The target is a head-tail adaptor protein from Bacillota.

Target sequence: MLEVAHLFKPSTLIFNTIIHIQNRKQTIVNGAPDIDYVDADPALDYCNWKGRGGTESIQAGSLIVYDTAELTMWYRPDISERDRVLLNDDPSKVYEIINIENVEMRNQYMILKVQRVVNA

Starting minibinder sequence: MKFITRVFKYKDGDDDIYNVSVQLVDEETGELLGQVQYFIYADGEIEQNRPAGELSEEELEEILKEAIKAFEEFIQ

Here is the predicted structure of the unmutated complex.
């Protein structure tokens, strides 16, 4: 195993989960805004996926269940909040990116907070 | 077997640093088989993160060659 000195020391994390990344694009269709998702380039990447389990919330008297996770991945500049990821390239596991942290602002690693609604 | 490369330039203080990603992809299936990330510094030193996926020493050597090629093409 090659080992390299690094300002951030992430050697204990295992990046073994594949995600499919899609960028959110707003277009105009017949004069009205429309939201599409297009594959990032490259669309696939590795991350460390830490699931947080189901989270419940009561909103307006209704039970909402969220599936949330924190992803650690190598930095790339072409991912933004509101983009989405598919866990293991599975189209039934679509998560919205709600927060992105560039760790220590050093363009080495990024942490994504992602979620999806389980019950709608 | 296919290599997909991406190069990003950024600043660390006054220095340019290049973040080079190399992915190994199955040509027939499009499956992501492995990935290495490199940081190339102004003095020519190269650092890498822990490789992702199950990569042989031969594959790691080819990936490094692809990283250097992508970097050199980017800075032309």
């Amino acid at each position: 195993m090659l080992e390299v000195a690094h300002l951030f020391k992430p050697s204990t994390l295992i990046f073994n989960t594949i995600i499919h990344i899609q960028n959110r694009k707003q277009t105009i269709v017949n004069g009205a805004p429309d939201i599409d998702y297009v594959d990032a380039d490259p669309a696939l990447d590795y991350c460390n996926w830490k699931g947080r389990g189901g989270t419940e919330s009561i909103q307006a008297g209704s039970l909402i269940v969220y599936d949330t996770a924190e992803l650690t991945m190598w930095y790339r500049p072409d991912i933004s909040e509101r983009d989405r990821v598919l866990l293991n390239d599975d189209p039934s596991k679509v998560y919205e990116i709600i927060n992105i942290e560039n760790v220590e602002m050093r363009n080495q690693y990024m942490i994504l907070k992602v979620q999806r609604v389980v019950n709608a | 077997m296919k290599f997909i490369t991406r190069v990003f330039k950024y600043k660390d203080g006054d220095d340019d640093i290049y973040n080079v990603s190399v992915q190994l992809v199955d040509e027939e299936t499009g499956e992501l088989l492995g990935q290495v990330q490199y940081f190339i510094y102004a003095d020519g030193e190269i650092e890498q993160n822990r490789p992702a996926g199950e990569l042989s020493e031969e594959e790691l050597e080819e990936i490094l060659k692809e990283a250097i090629k992508a970097f050199e093409e980017f800075i032309q």

All structures and outcomes here are computed predictions, and none has been tested by experiment.

Relative to the starting design, Y10F/Q35M/Q37N is predicted to bind better. In the binder's first strand, Y10 lies against target N107, whereas F10, lacking the hydroxyl, contacts the flanking R106 and Q108. In the third strand, M35 gives up glutamine's hydrogen bond to target D45 but rests on both Y46 and W74, aromatic surfaces that suit methionine. The shorter N37 stays on target W74. The pose shifts, and binder R6 moves its salt bridge from target D78 to D45. No single substitution can take the credit. This mutant becomes the parent, the design on which further changes are made.

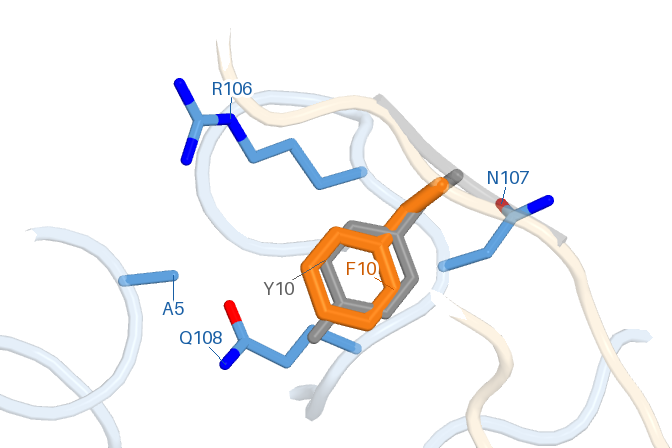
Y10F near target R106, N107 and Q108, with the old binder laid onto the new pose, the old side chain gray, the new one orange and target residues blue. Here and below, any dashes link polar atoms that lie close in one sampled model; only those that persist from model to model count as bonds in the text.

The Y41F/E47L/R50K mutant shows greatly reduced predicted binding. In the parent, binder Y41 has no lasting contact with the target, E47 in the fourth strand forms a salt bridge with target K9, and the loop residue R50 touches target I14. Leucine cannot keep that charge pair, but the mutant has no reliable pose, so we cannot trace the damage to any one change.

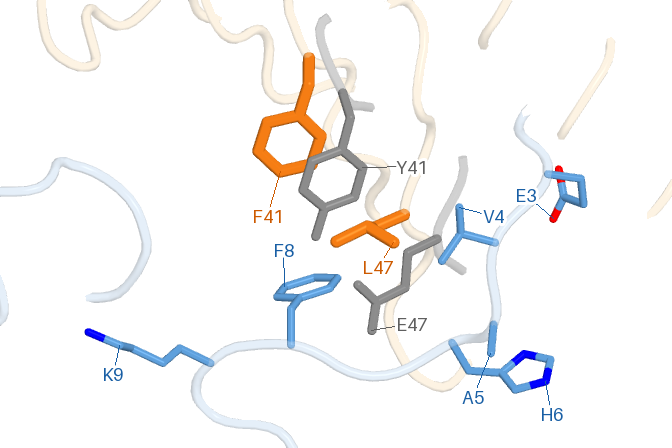
E47L and Y41F, with target residues E3, V4, A5, H6, F8 and K9.

For I4R/Q23R/R50E, predicted binding is much lower. Binder position 4 trades nonpolar contact with target P42 for a salt bridge to D41. In the second strand, Q23 hydrogen-bonds to target D45 and the backbone of L44; R23 instead pairs with D45 but also sits near the positive R76. Binder R6 loses its own bridge to D45, and E50 lets go of target I14. New salt bridges evidently need not help, perhaps because they displace existing ones or crowd like charges together.

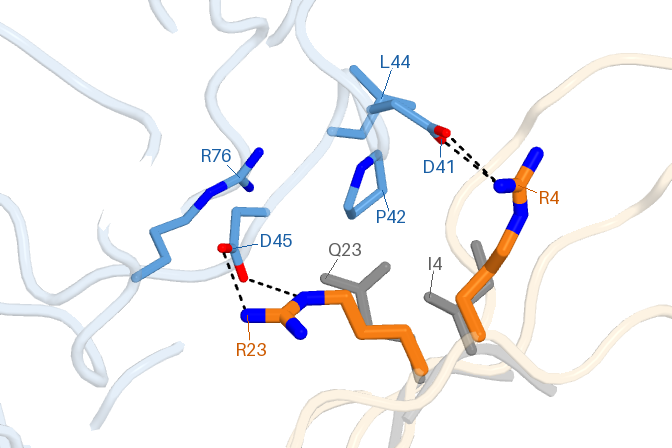
Q23R and I4R, with target D41, P42, L44, D45 and R76.

Compared with the parent, Q23Y is predicted to bind worse. The tyrosine lies against target P42 and D45 and still hydrogen-bonds to D45, but the bond to the L44 backbone is gone, and binder R6 again leaves D45. Both replacements for Q23 lose that backbone bond, which suggests that a slim, neutral amide fits this spot.

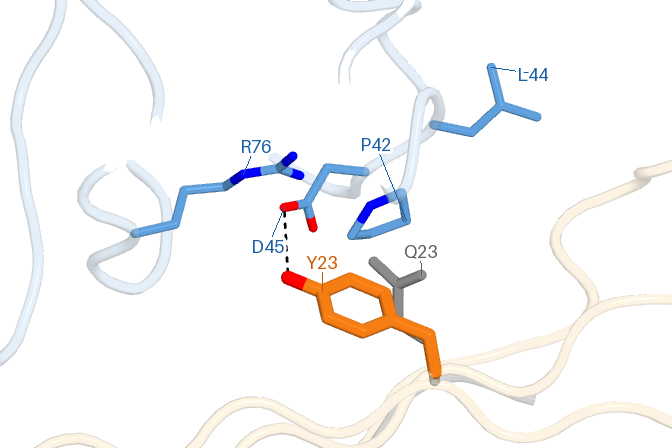
Q23Y, with target P42, L44, D45 and R76.

The S21Y mutant is predicted to bind far more weakly. S21, in the binder's second strand, only grazes target W74. Tyrosine reaches the backbone of target W74 and Y75 and makes hydrogen bonds there, but the pose shifts, pulling binder I4 off target P42 and binder R6 off D45 and R76. The likely lesson is that the ring needs more room than the original arrangement allows.

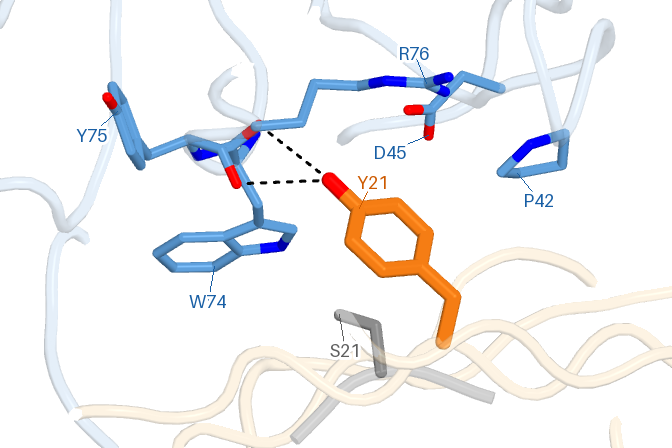
S21Y, with target P42, D45, W74, Y75 and R76.

For D12M, computed binding is much lower. D12, in the binder's first strand, touches target A5, while methionine finds no stable partner. The pose moves, binder I4 leaves target P42, and binder R6 swings from D45 toward D41 and P42. One small lost contact hardly explains so large a drop.

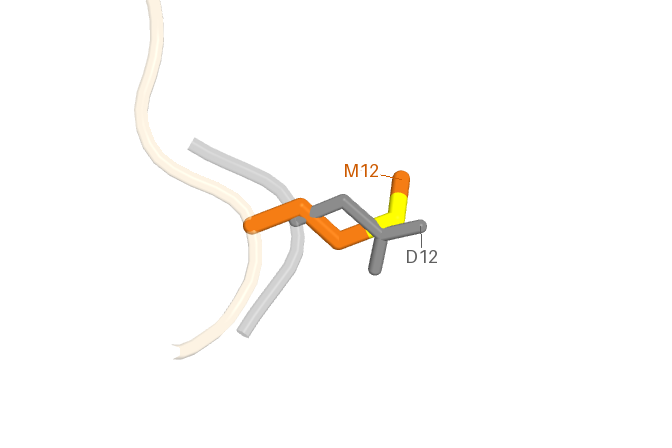
D12M, with the old binder laid onto the new pose and no target residue close enough to be drawn.

Relative to the parent, N37L is expected to bind far worse. Binder N37 rests on target W74, and leucine might seem a natural partner for a tryptophan. Yet the mutant cannot be placed on the target with confidence. With asparagine and leucine so similar in size, the polar, flat amide may be what matters, though there are no new contacts to confirm this.

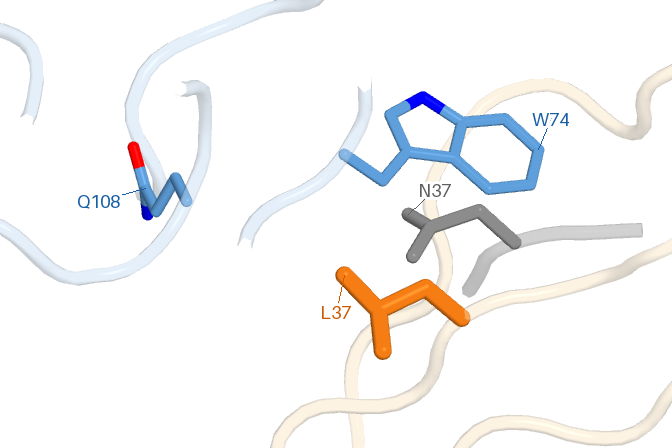
N37L, with target W74 and Q108.

The A52L mutant shows sharply reduced predicted binding. A52 sits in a binder loop, against target Y46. Leucine leaves the complex without a dependable pose, so any explanation is tentative: the space beside the ring may hold a methyl group and little more.

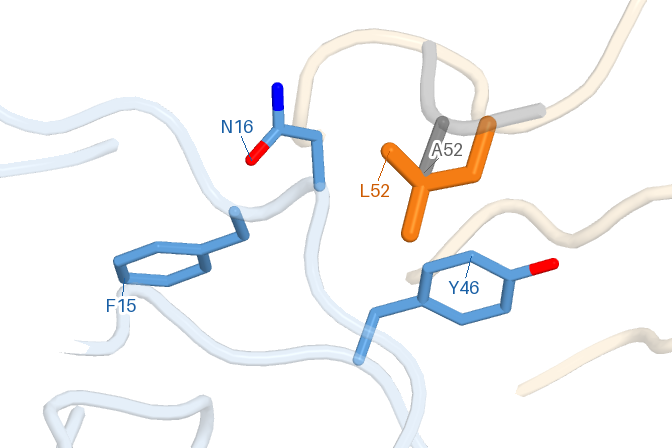
A52L, with target F15, N16 and Y46.

For F10L/D12N/L32V, modelled binding is far lower. Binder position 10 leaves target R106 and Q108 for Y75 and P77, and N12 loses the contact with target A5. In a binder loop, L32 spans target L44, D45 and Y46, whereas the shorter valine reaches only L44. The pose shifts as well. Each substitution surrenders something, and we cannot apportion the loss among them.

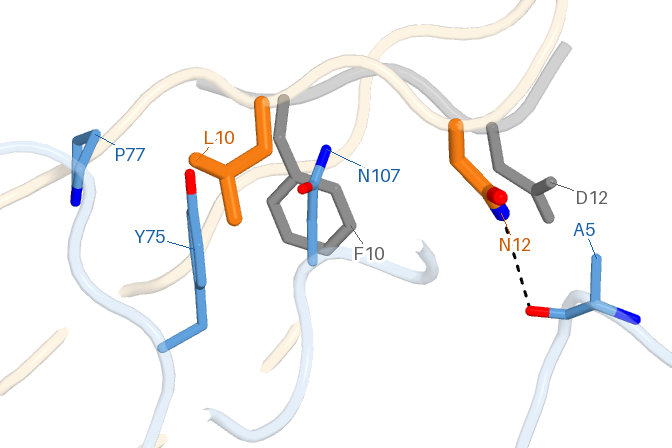
F10L and D12N near target A5, Y75, P77 and N107, with the old binder laid onto the new pose.

Against the parent, M35Q is predicted to bind about the same. Restoring the original glutamine recovers the hydrogen bond to target D45 and keeps Y46, at the cost of touching W74. Binder R6 returns from target D45 to D78. Polar and nonpolar solutions thus look interchangeable here, which suggests that the first mutant's gain owes more to Y10F, Q37N or both. The parent keeps M35.

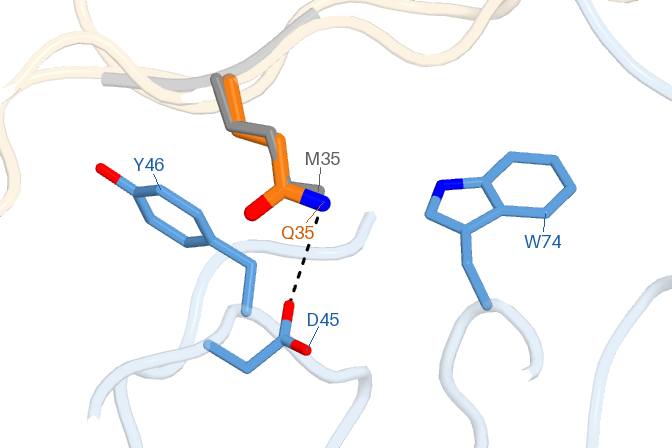
M35Q, with target D45, Y46 and W74.

The S21T mutant shows improved predicted binding. Threonine, like serine, only brushes target W74. Elsewhere, the backbone of binder K11 gains a hydrogen bond to target R106, and binder M35 slips off W74. The local contacts do not explain the gain. Threonine's branched side chain favors strands, so it may steady the sheet without the bulk that tyrosine brings. S21T is carried forward into the new parent.

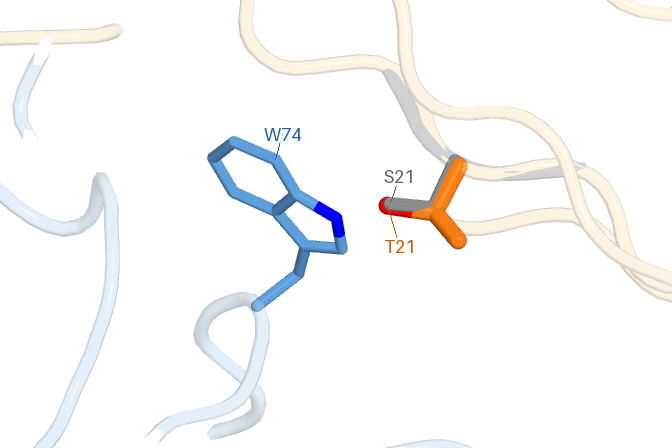
S21T, with target W74.

For F10A, predicted binding is higher. The phenyl ring lies against target R106 and Q108, while alanine touches just N107. The neighboring binder residues K9 and K11 now make backbone hydrogen bonds to target N107 and Q108, respectively, although binder Q23 loses its bond to D45. Removing the ring plausibly lets the first strand settle closer to this target loop, so that main-chain bonds more than repay the lost packing. This mutant becomes the parent.

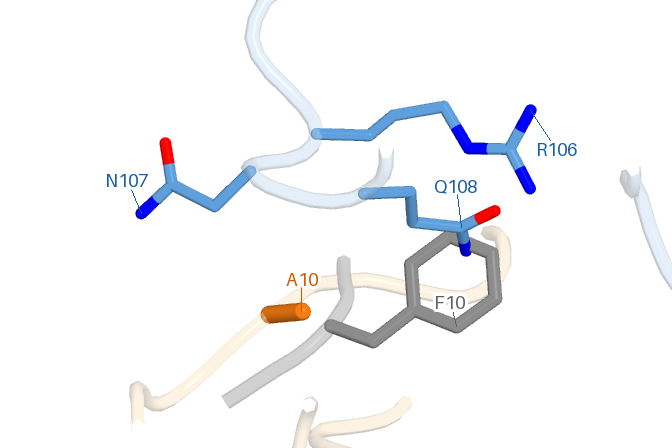
F10A, with target R106, N107 and Q108.

Relative to this parent, L24A/E47I/F74A is expected to bind about equally well. Binder positions 24, in the second strand, and 74, in the helix, have no persistent target contact before or after. I47 keeps glutamate's contact with target L7 but cannot form the salt bridge to target K9. That bridge therefore looks dispensable, and its loss alone is unlikely to explain the earlier result for Y41F/E47L/R50K. The parent is retained.

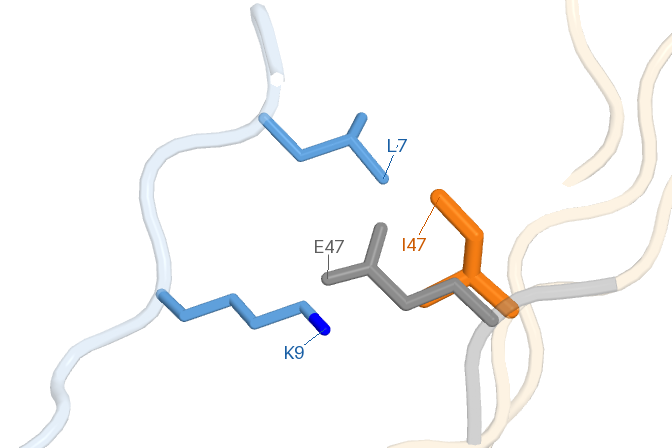
E47I, with target L7 and K9.

The R6K/F8N/E47I mutant shows essentially unchanged predicted binding. In the binder's first strand, R6 pairs with target D45, hydrogen-bonds to the backbone of W74 and Y75, and lies against R76 despite their like charges. Lysine turns instead to target P42 and the backbone of D41. Binder N8 contacts target Y75 and P77 just as phenylalanine does, and I47 has no regular partner. Even arginine's elaborate network appears replaceable, at least in this combination. These substitutions are not carried forward.

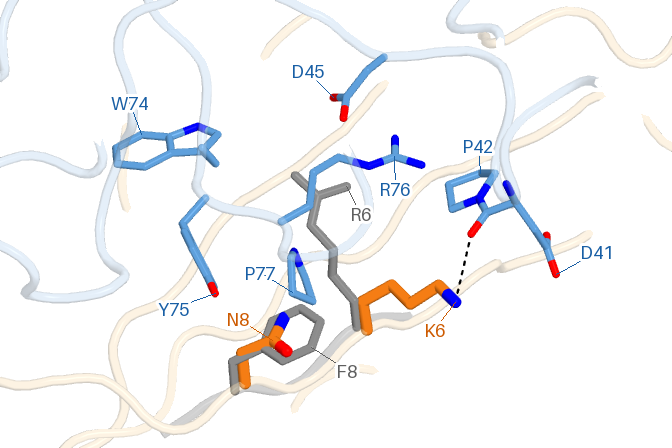
R6K and F8N, with target D41, P42, D45, W74, Y75, R76 and P77.

For A10Q, computed binding is much lower. Glutamine touches target N107 as alanine does, but binder R6 loses its links to target D45 and the backbone of W74 and Y75. The longer side chain may disturb how the first strand is seated. This is an incomplete explanation, since the preceding mutant loses those links at no apparent cost and the bulky F10 also serves in earlier parents.

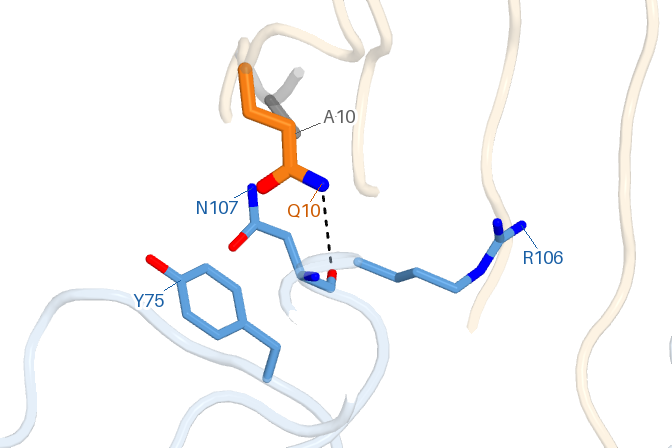
A10Q near target Y75, R106 and N107, with the old binder laid onto the new pose.

Compared with the parent, R6K/A10I/E47I is predicted to bind far worse. Binder K6 leaves target D45 for a salt bridge with D41, and I47 only skims target H6 and F8. I10 abandons target N107 for Y75 and P77, much as L10 does, and binder K11 loses its backbone bond to target Q108. Because R6K and E47I are tolerated alongside F8N, suspicion falls on A10I, although it is not tested alone. The parent stays.

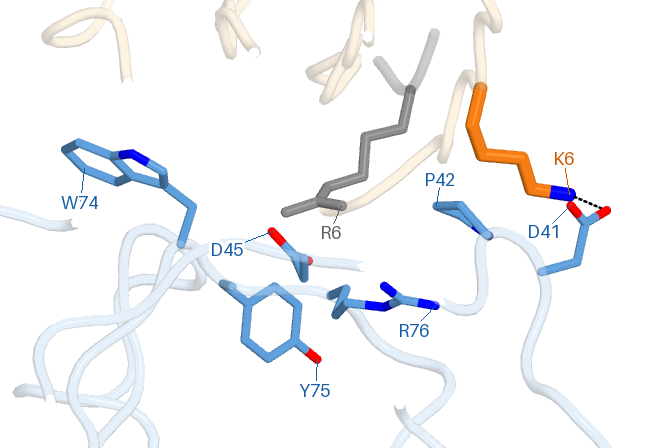
R6K, with target D41, P42, D45, W74, Y75 and R76.

The best design overall is the parent produced by F10A. It differs from the start by Y10A/S21T/Q35M/Q37N, has a confidently modelled interface, and is predicted to bind far better than the starting design.

Its sequence is: MKFITRVFKAKDGDDDIYNVTVQLVDEETGELLGMVNYFIYADGEIEQNRPAGELSEEELEEILKEAIKAFEEFIQ

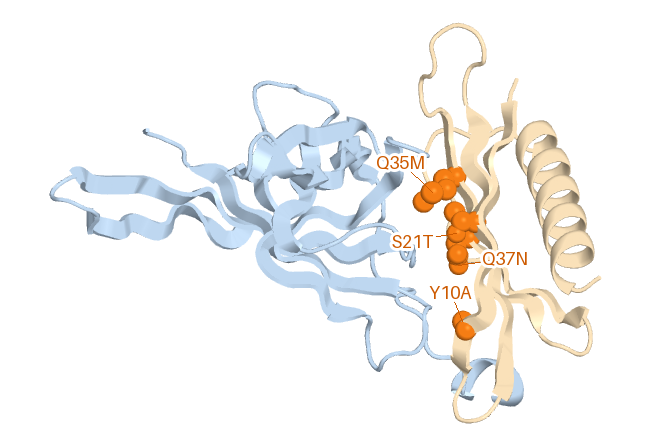
The whole final complex, with the target pale blue, the binder pale orange and the side chains that differ from the start as orange spheres.

For this target, the predictions favor a binder whose first strand lies close to the R106–Q108 loop, held by backbone hydrogen bonds from binder K9 and K11 and by bonds from N19. Alanine does best at binder position 10, phenylalanine is workable, and mutants with glutamine, leucine or isoleucine there fare badly. Around target W74, the favored binder residues are a small threonine at 21 and asparagine at 37, with F39 and N49 adding contact. Along target L44–Y46, they are glutamine at 23 for the backbone bond, leucine at 32, methionine or glutamine at 35, and alanine at 52.

Binder I4 covers target P42, and binder R6 and F8 engage the W74–P77 stretch, though positions 6 and 8 can tolerate a joint change and the salt bridge from E47 seems optional. The predictions argue against bulky residues at binder positions 21, 23 and 52, leucine at 37, and replacing D12. They also caution against judging a substitution by the hydrogen bonds or salt bridges it adds, since these can come at the expense of the fit elsewhere.